User: What surface does this antibody Fv cover on its target, a Listeria two component regulator three Y domain-containing protein?

Target: MKKRTKKKVEKLTELIQSVEVSLKGDFLQTKCQLSIRESKSNYSFAYYVYKTGKTEAIAKSTYTDQDTHKVKLTEGGEYRVKVFVMQNDNQEVKTRTSLPIRKTQIVDI

Starting design: VH: QVQLVQSGAEVKKPGSSVKVSCKASGGSFSSSLIHWVRQAPGQGLEWIGRIIVFNGVTNYNQKFKGRATITADKSTSTAYMELSSLRSEDTAVYYCARLELLPETYKDYWGQGTLVTVSS VL: QIQLTQSPSSLSASVGDRVTITCSASSSIRYIYWYQQKPGKAPKAWIYYTSNLHSGVPSRFSGSGSGTDYTLTISSLQPEDFATYYCQQYYSLPLTFGGGTKVEIK

A model of the two together, with the target as the first chain:
């Protein structure tokens, strides 16, 4: 019968299940969840933080074994986190960007 | 500037061991993948193994059958490769190579090499 | 284990010549890496991810290919380009190198 669509096949093989962001005070926290079939010990993680309206990341990390990331935000605005997940054996990289999160900051005066 | 400086040449007898050091400067050593590669006289390049510095994970070429041991010392920014049960065919220049683990960047640097001569 | 076969093993060329070196993998890989080595010196990283030049590599160098077949091309050979060139794969461990291509002055 008909072959599965390219989109459906890609979803079944996706390495990065989710990139979840939250705020605790001024700190933007990120958790990267890999597919249930994957062991995180085979991977390394890096995080780029983007503020809406800017083309350059406002914070960049190196690769580590941490599937979490934390950074202090100094301005109000809307942010997203792009995760880079590198396979340790061959250095192939997959990326996924979080949904946006808004930091509210009360401006005095 | 990133730089890798290896220990000096060594002359060894068959059956002994050698430990080659590779000291890194510049960049972040913890964010490195260190490869060890050798080259016998007049021959091509042969991979021995590697270490991912921040987590200590190693992988080895099975050809060496547990004779090779790769370690890293973050406090001195130095990687080591030890080869045991040396044979005359282990005579080669031994290189360390450093791959910096940064997103959207690929930086690959090599040490100057260490000649290990195994002779009876 | 993925074997890489370079061709030719050596070649003679004149300054200004266009030079093409091939690297064939025994099974499909995703990327090839190239190194330049001069006598008595360590290899230098030259091309990564098949086609990206490392910092300081002249634009007369290029890389291409996919699957099992890859090439390194020098559009106009210069005196400093006489060296041995190695391809390398990192798709599957163990990491393997091609046998090398020695580029000599004619």
């Amino acid at each position: 019968m008909k072959k599965r669509t390219k989109k459906k096949v890609e979803k079944l093989t996706e390495l990065i299940q989710s990139v979840e962001v939250s705020l605790k005070g001024d700190f933007l926290q990120t958790k990267c969840q890999l597919s249930i079939r994957e062991s995180k010990s085979n991977y390394s993680f890096a995080y780029y933080v983007y503020k809406t309206g800017k083309t350059e990341a406002i914070a960049k990390s190196t690769y580590t074994d941490q599937d979490t990331h934390k950074v202090k935000l100094t301005e109000g605005g809307e942010y997203r986190v792009k995760v880079f997940v590198m396979q340790n054996d061959n250095q192939e990289v997959k990326t996924r960007t979080s949904l946006p999160i808004r930091k509210t900051q009360i401006v005095d005066i | 500037q990133v730089q890798l400086v290896q220990s000096g040449a060594e002359v060894k007898k068959p059956g002994s061991s050698v430990k080659v050091s590779c000291k890194a400067s510049g960049g972040s050593f913890s964010s490195s993948l260190i490869h060890w590669v050798r080259q016998a006289p007049g021959q091509g390049l042969e991979w021995i193994g590697r270490i991912i510095v921040f987590n200590g994970v190693t992988n080895y070429n099975q050809k060496f059958k547990g004779r090779a041991t790769i370690t890293a010392d973050k406090s001195t920014s130095t990687a080591y490769m030890e080869l045991s049960s040396l044979r005359s065919e282990d005579t080669a220049v031994y290189y360390c190579a450093r791959l910096e683990l940064l997103p959207e960047t690929y930086k690959d640097y090599w040490g100057q090499g260490t000649l290990v001569t195994v002779s009876s | 284990q993925i074997q890489l076969t370079q061709s030719p093993s050596s070649l003679s060329a004149s300054v200004g010549d266009r030079v093409t070196i091939t690297c064939s993998a025994s099974s499909s890989i995703r990327y090839i890496y190239w190194y330049q080595q001069k006598p008595g010196k360590a290899p230098k990283a030259w091309i990564y991810y098949t086609s990206n030049l490392h910092s300081g590599v002249p634009s007369r160098f290029s890389g291409s290919g996919s699957g099992t077949d890859y090439t390194l091309t020098i559009s106009s050979l210069q005196p400093e380009d006489f060296a041995t060139y190695y391809c390398q794969q990192y798709y599957s461990l163990p990491l393997t190198f091609g046998g090398g291509t020695k580029v000599e002055i004619k």

Advisor: It covers strands bearing target A46, Y48, F84 and M86, flanked by the T62–D65 loop and the polar, acidic N88–E92 stretch. All structures and outcomes here come from computation, not from an assay. Numbering is sequential along each chain.

User: Heavy-chain L33 rests against target Q91. What does L33Q do to binding?

Advisor: It is predicted to weaken binding. Glutamine loses that contact and only grazes target M86, while heavy-chain F54 leaves target S44. Leucine probably fills this space better, and it stays.

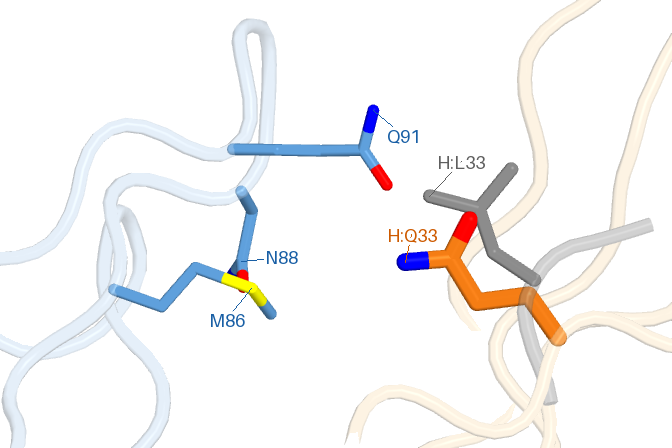
Heavy-chain L33Q, with the old side chain gray, the new one orange, and target M86, N88 and Q91 blue. Dashes in these pictures mark polar contacts in a single prediction; the text counts only contacts that most of the models share.

User: Heavy-chain F54 nestles among target S44, Y63, T64 and D65. Is F54E likely to reinforce the interaction?

Advisor: No, it is expected to undermine it. This mutant cannot be placed reliably, so its contacts are unknown. Trading a ring for a negative charge near target D65 is plausibly unfavorable.

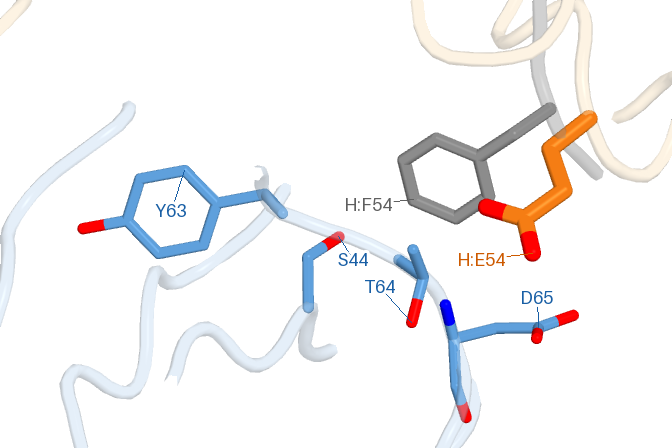
Heavy-chain F54E laid onto the earlier design's pose, with target S44, Y63, T64 and D65.

User: Light-chain Y31 has no consistent target contact. Would the antibody bind better or worse after Y31R?

Advisor: Better, by prediction. Arginine only brushes target E92, but its positive charge may suit that acidic neighbor. This mutant becomes the best design so far.

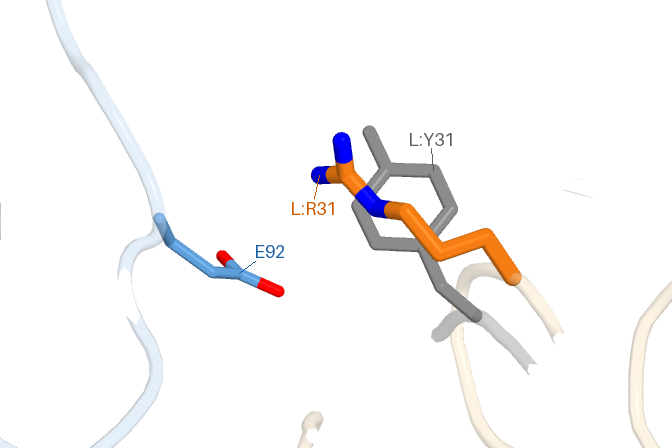
Light-chain Y31R with target E92.

User: Light-chain R30 forms a salt bridge with target E92, near the like-charged K94, and light-chain Y90 lies against target Q91 and hydrogen-bonds to it. If built, would R30N/Y90S beat the best design so far?

Advisor: Probably not; they are predicted to be even. Asparagine hydrogen-bonds to target E92, and serine skims target N90. Relieved repulsion might offset the lost contacts, but the effects cannot be separated here. Neither substitution is kept.

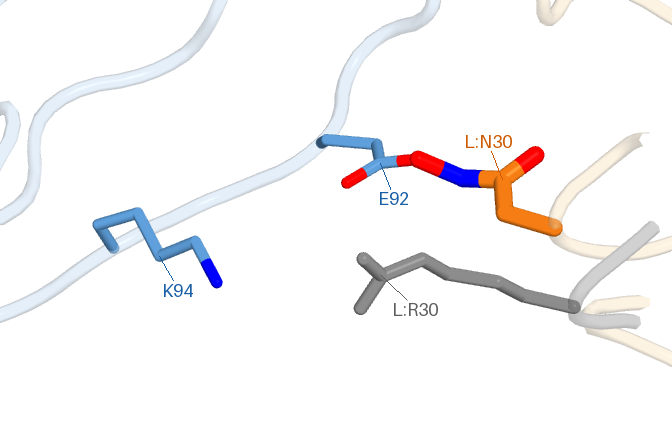
Light-chain R30N with target E92 and K94.

User: Heavy-chain L101 touches target Y63 and M86, sharing a backbone hydrogen bond with that tyrosine. What does L101I do?

Advisor: It weakens predicted binding. Isoleucine touches target Y63, M86 and Q91 but loses the hydrogen bond, perhaps because branching nearer the backbone shifts the loop. Leucine stays.

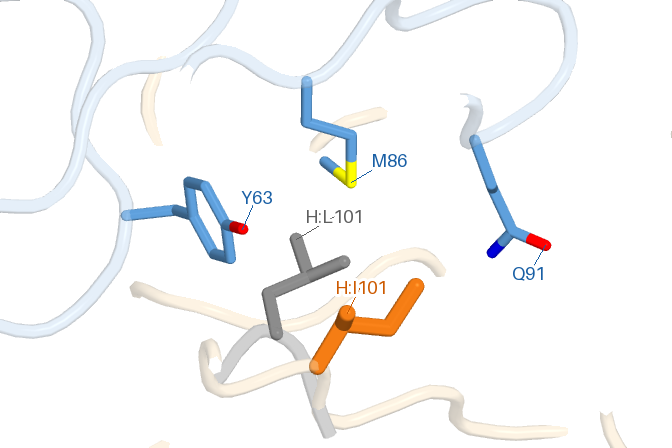
Heavy-chain L101I with target Y63, M86 and Q91.

User: Light-chain L93 leans on target D89. Is L93H likely to reinforce the interaction?

Advisor: No, the prediction leaves it about as it is. Histidine finds no lasting contact, suggesting that leucine's contributes little. The substitution is not kept.

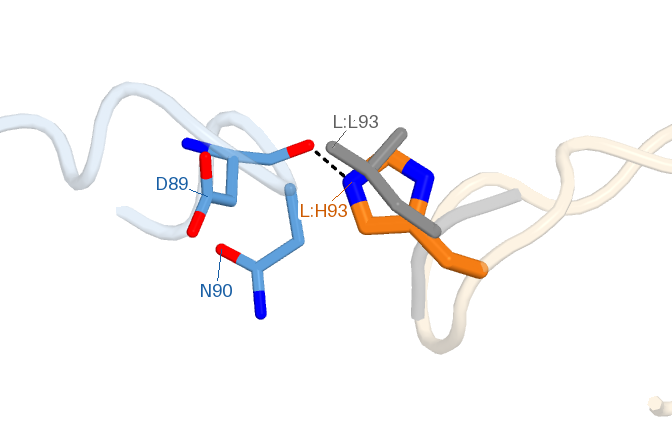
Light-chain L93H with target D89 and N90.

User: Heavy-chain N55 just reaches target D65 and N88. Would binding be better or worse after N55R?

Advisor: Better, as modelled. Arginine hydrogen-bonds to the backbone of target S41 and Y43 and lies against D65. Its reach apparently outweighs the packing lost between heavy-chain F54 and target D65, and between heavy-chain L101 and target Y63. N55R is carried forward.

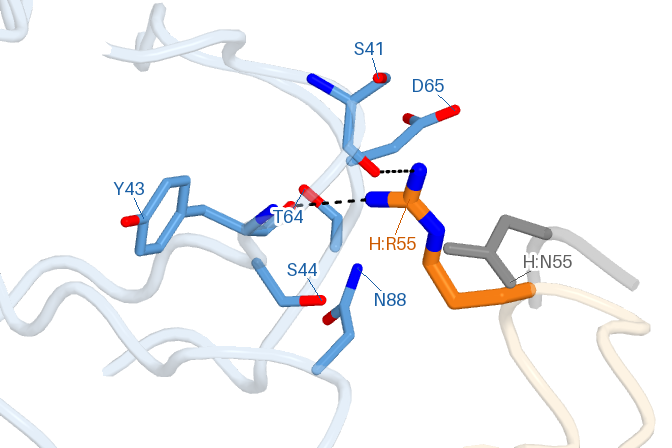
Heavy-chain N55R with target S41, Y43, D65 and N88.

User: Heavy-chain F54 now sits against target S44, Y63 and T64. Would an F54S mutant beat the best design so far?

Advisor: Probably not; it is expected to fall short. Serine only grazes target Y63 and seems too small to replace the ring.

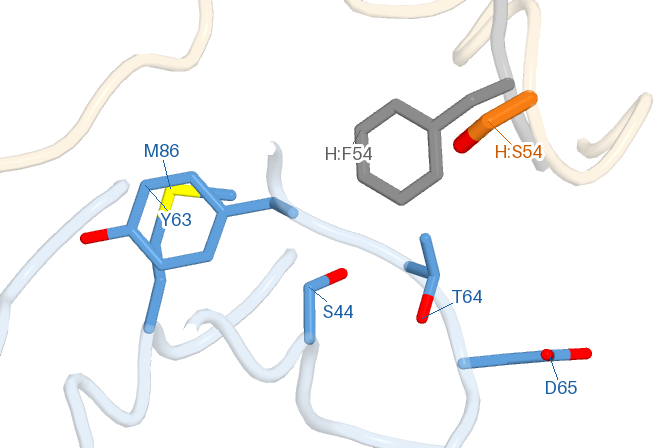
Heavy-chain F54S with target S44, Y63 and T64.

User: Light-chain R31 now presses against target E92. What does R31N do to binding?

Advisor: It weakens computed binding. Asparagine, like the original tyrosine, holds no consistent contact. Length combined with positive charge probably favors arginine, which stays.

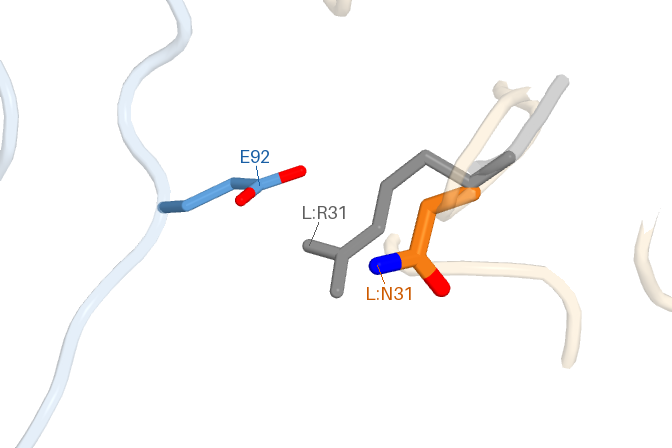
Light-chain R31N with target E92.

User: Is heavy-chain F54Y likely to reinforce the interaction where that ring meets target S44, Y63 and T64?

Advisor: No, it is predicted to undermine it. Tyrosine keeps those contacts and hydrogen-bonds to target S44. Heavy-chain R55 shifts a hydrogen bond from the backbone of target S41 to that of K40, heavy-chain L101 gains one to target Y63, and heavy-chain L33 leaves target Q91. These mixed changes do not clearly explain the loss. Phenylalanine stays.

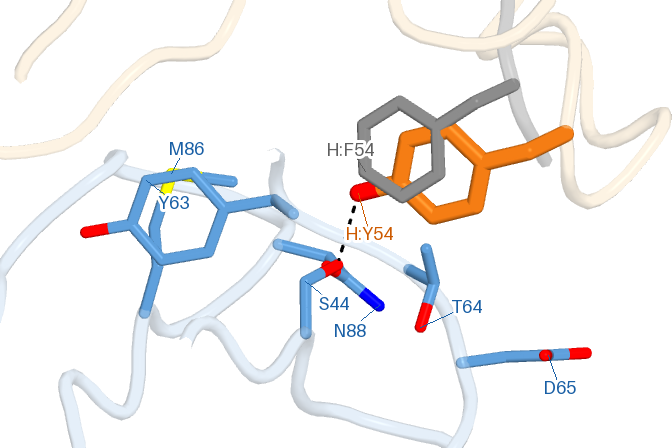
Heavy-chain F54Y with target S44, Y63 and T64.

User: Heavy-chain S31 now only skims target T62, and heavy-chain K107 has no stable target contact. Would binding be better or worse after S31N/K107S?

Advisor: Better, the prediction says. Asparagine settles against target T62, the new serine has no stable contact either, and heavy-chain R55 gains a hydrogen bond to target S44. A closer fit may help, though neither substitution can be credited alone. Both are kept.

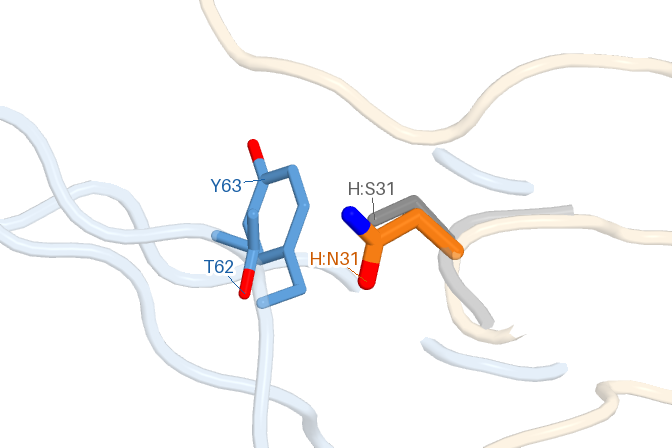
Heavy-chain S31N with target T62 and Y63.

User: Light-chain R30 still forms its salt bridge with target E92. Would R30N alone beat the best design so far?

Advisor: Probably not; they are modelled as about even. Asparagine's hydrogen bond to target E92 seems an adequate replacement. Arginine stays.

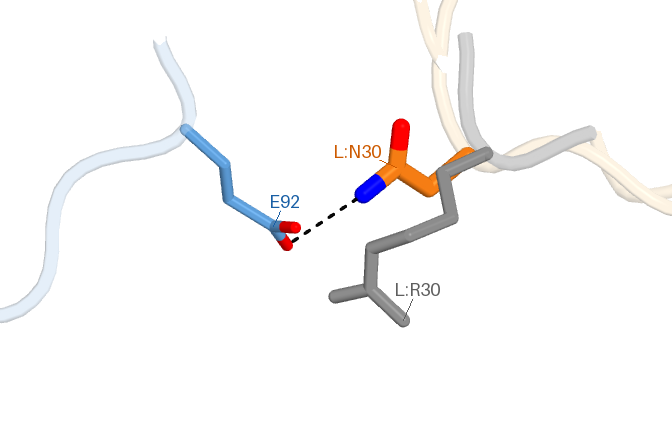
Light-chain R30N with target E92.

User: Heavy-chain V57 makes no regular contact with the target. What does V57I do to binding?

Advisor: It strengthens predicted binding. Isoleucine rests against target N88, its extra carbon probably closing a small gap. V57I is carried forward.

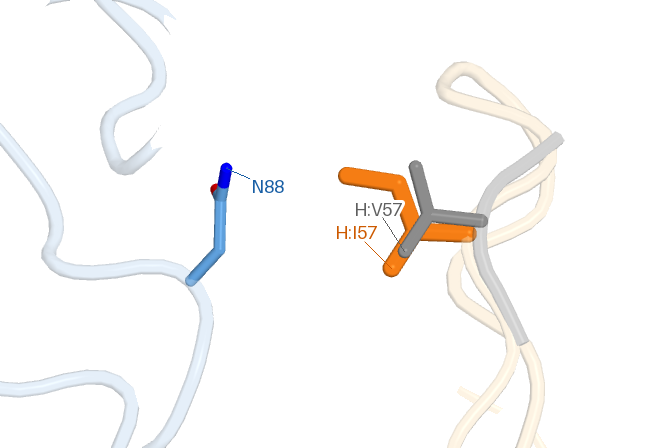
Heavy-chain V57I with target N88.

User: On this background, is light-chain R30N likely to reinforce the interaction by replacing the salt bridge to target E92?

Advisor: No, binding is expected to hold steady. Asparagine again hydrogen-bonds to target E92, while light-chain R31 takes up the salt bridge, possibly compensating. The substitution is not kept.

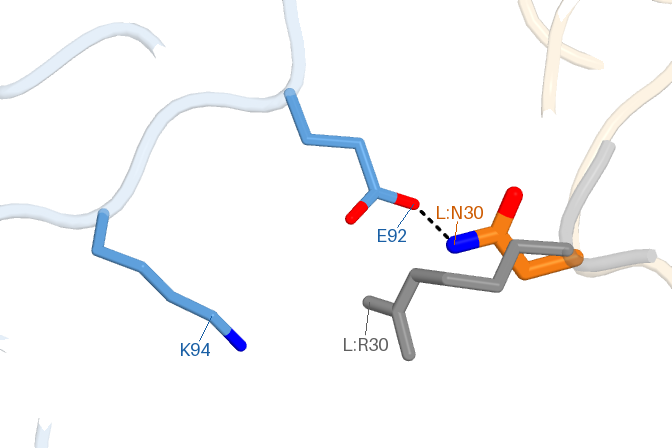
Light-chain R30N with target E92 and K94.

User: Heavy-chain R55 hydrogen-bonds to target S41, Y43 and S44 and touches D65, while heavy-chain I57 meets target N88. Would R55T/I57K beat the best design so far?

Advisor: No, it is predicted to fall far short. Threonine merely brushes target D65, and lysine skims target S41 and N42. Losing the hydrogen bonds and packing together probably explains the drop, but each substitution's share is unknown.

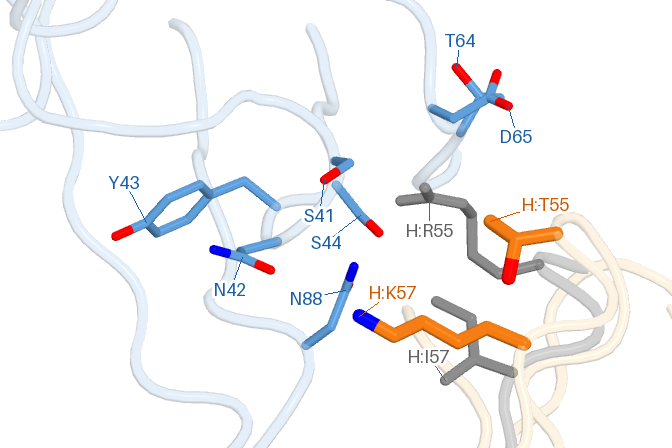
Heavy-chain R55T/I57K with target S41, N42, Y43, S44, D65 and N88.

User: Which design is best overall?

Advisor: The one carrying heavy-chain S31N/N55R/V57I/K107S and light-chain Y31R. It is predicted to bind far better than the start, with a confidently modelled interface.

Final design: VH: QVQLVQSGAEVKKPGSSVKVSCKASGGSFSNSLIHWVRQAPGQGLEWIGRIIVFRGITNYNQKFKGRATITADKSTSTAYMELSSLRSEDTAVYYCARLELLPETYSDYWGQGTLVTVSS VL: QIQLTQSPSSLSASVGDRVTITCSASSSIRRIYWYQQKPGKAPKAWIYYTSNLHSGVPSRFSGSGSGTDYTLTISSLQPEDFATYYCQQYYSLPLTFGGGTKVEIK

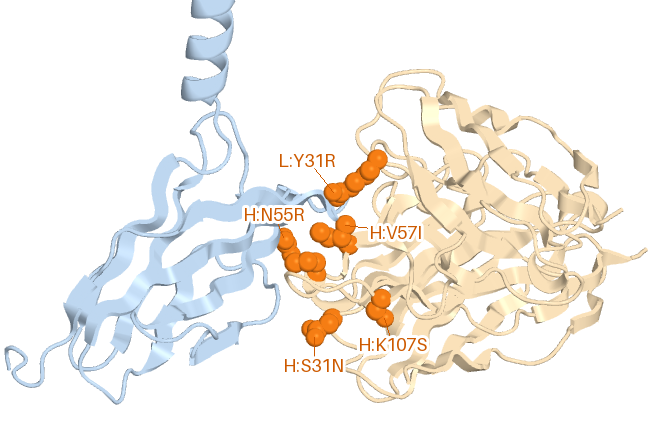
The final complex, with the target pale blue, the binder pale orange, and side chains that differ from the start as orange spheres.

User: What does this target want from a binder?

Advisor: In the heavy chain, the predictions favor phenylalanine at 54 against target S44, Y63 and T64, a long hydrogen-bond donor like arginine at 55 reaching target S41–S44, and isoleucine at 57 against target N88. They also favor leucines at heavy-chain 33 and 101, meeting target Q91 and M86 respectively, and heavy-chain S31N/K107S as a pair. Near target E92, light-chain 31 does best with arginine, whereas light-chain 30 accepts arginine or asparagine.

Other modelled contacts remain untested by substitution: heavy-chain P103 sits among target A46, Y48, Y63 and F84, and heavy-chain R50 and E104 form salt bridges with target D89 and K82 respectively.

The predictions argue against glutamate, serine or even tyrosine at heavy-chain 54, heavy-chain L33Q or L101I, light-chain R31N, and especially heavy-chain R55T/I57K.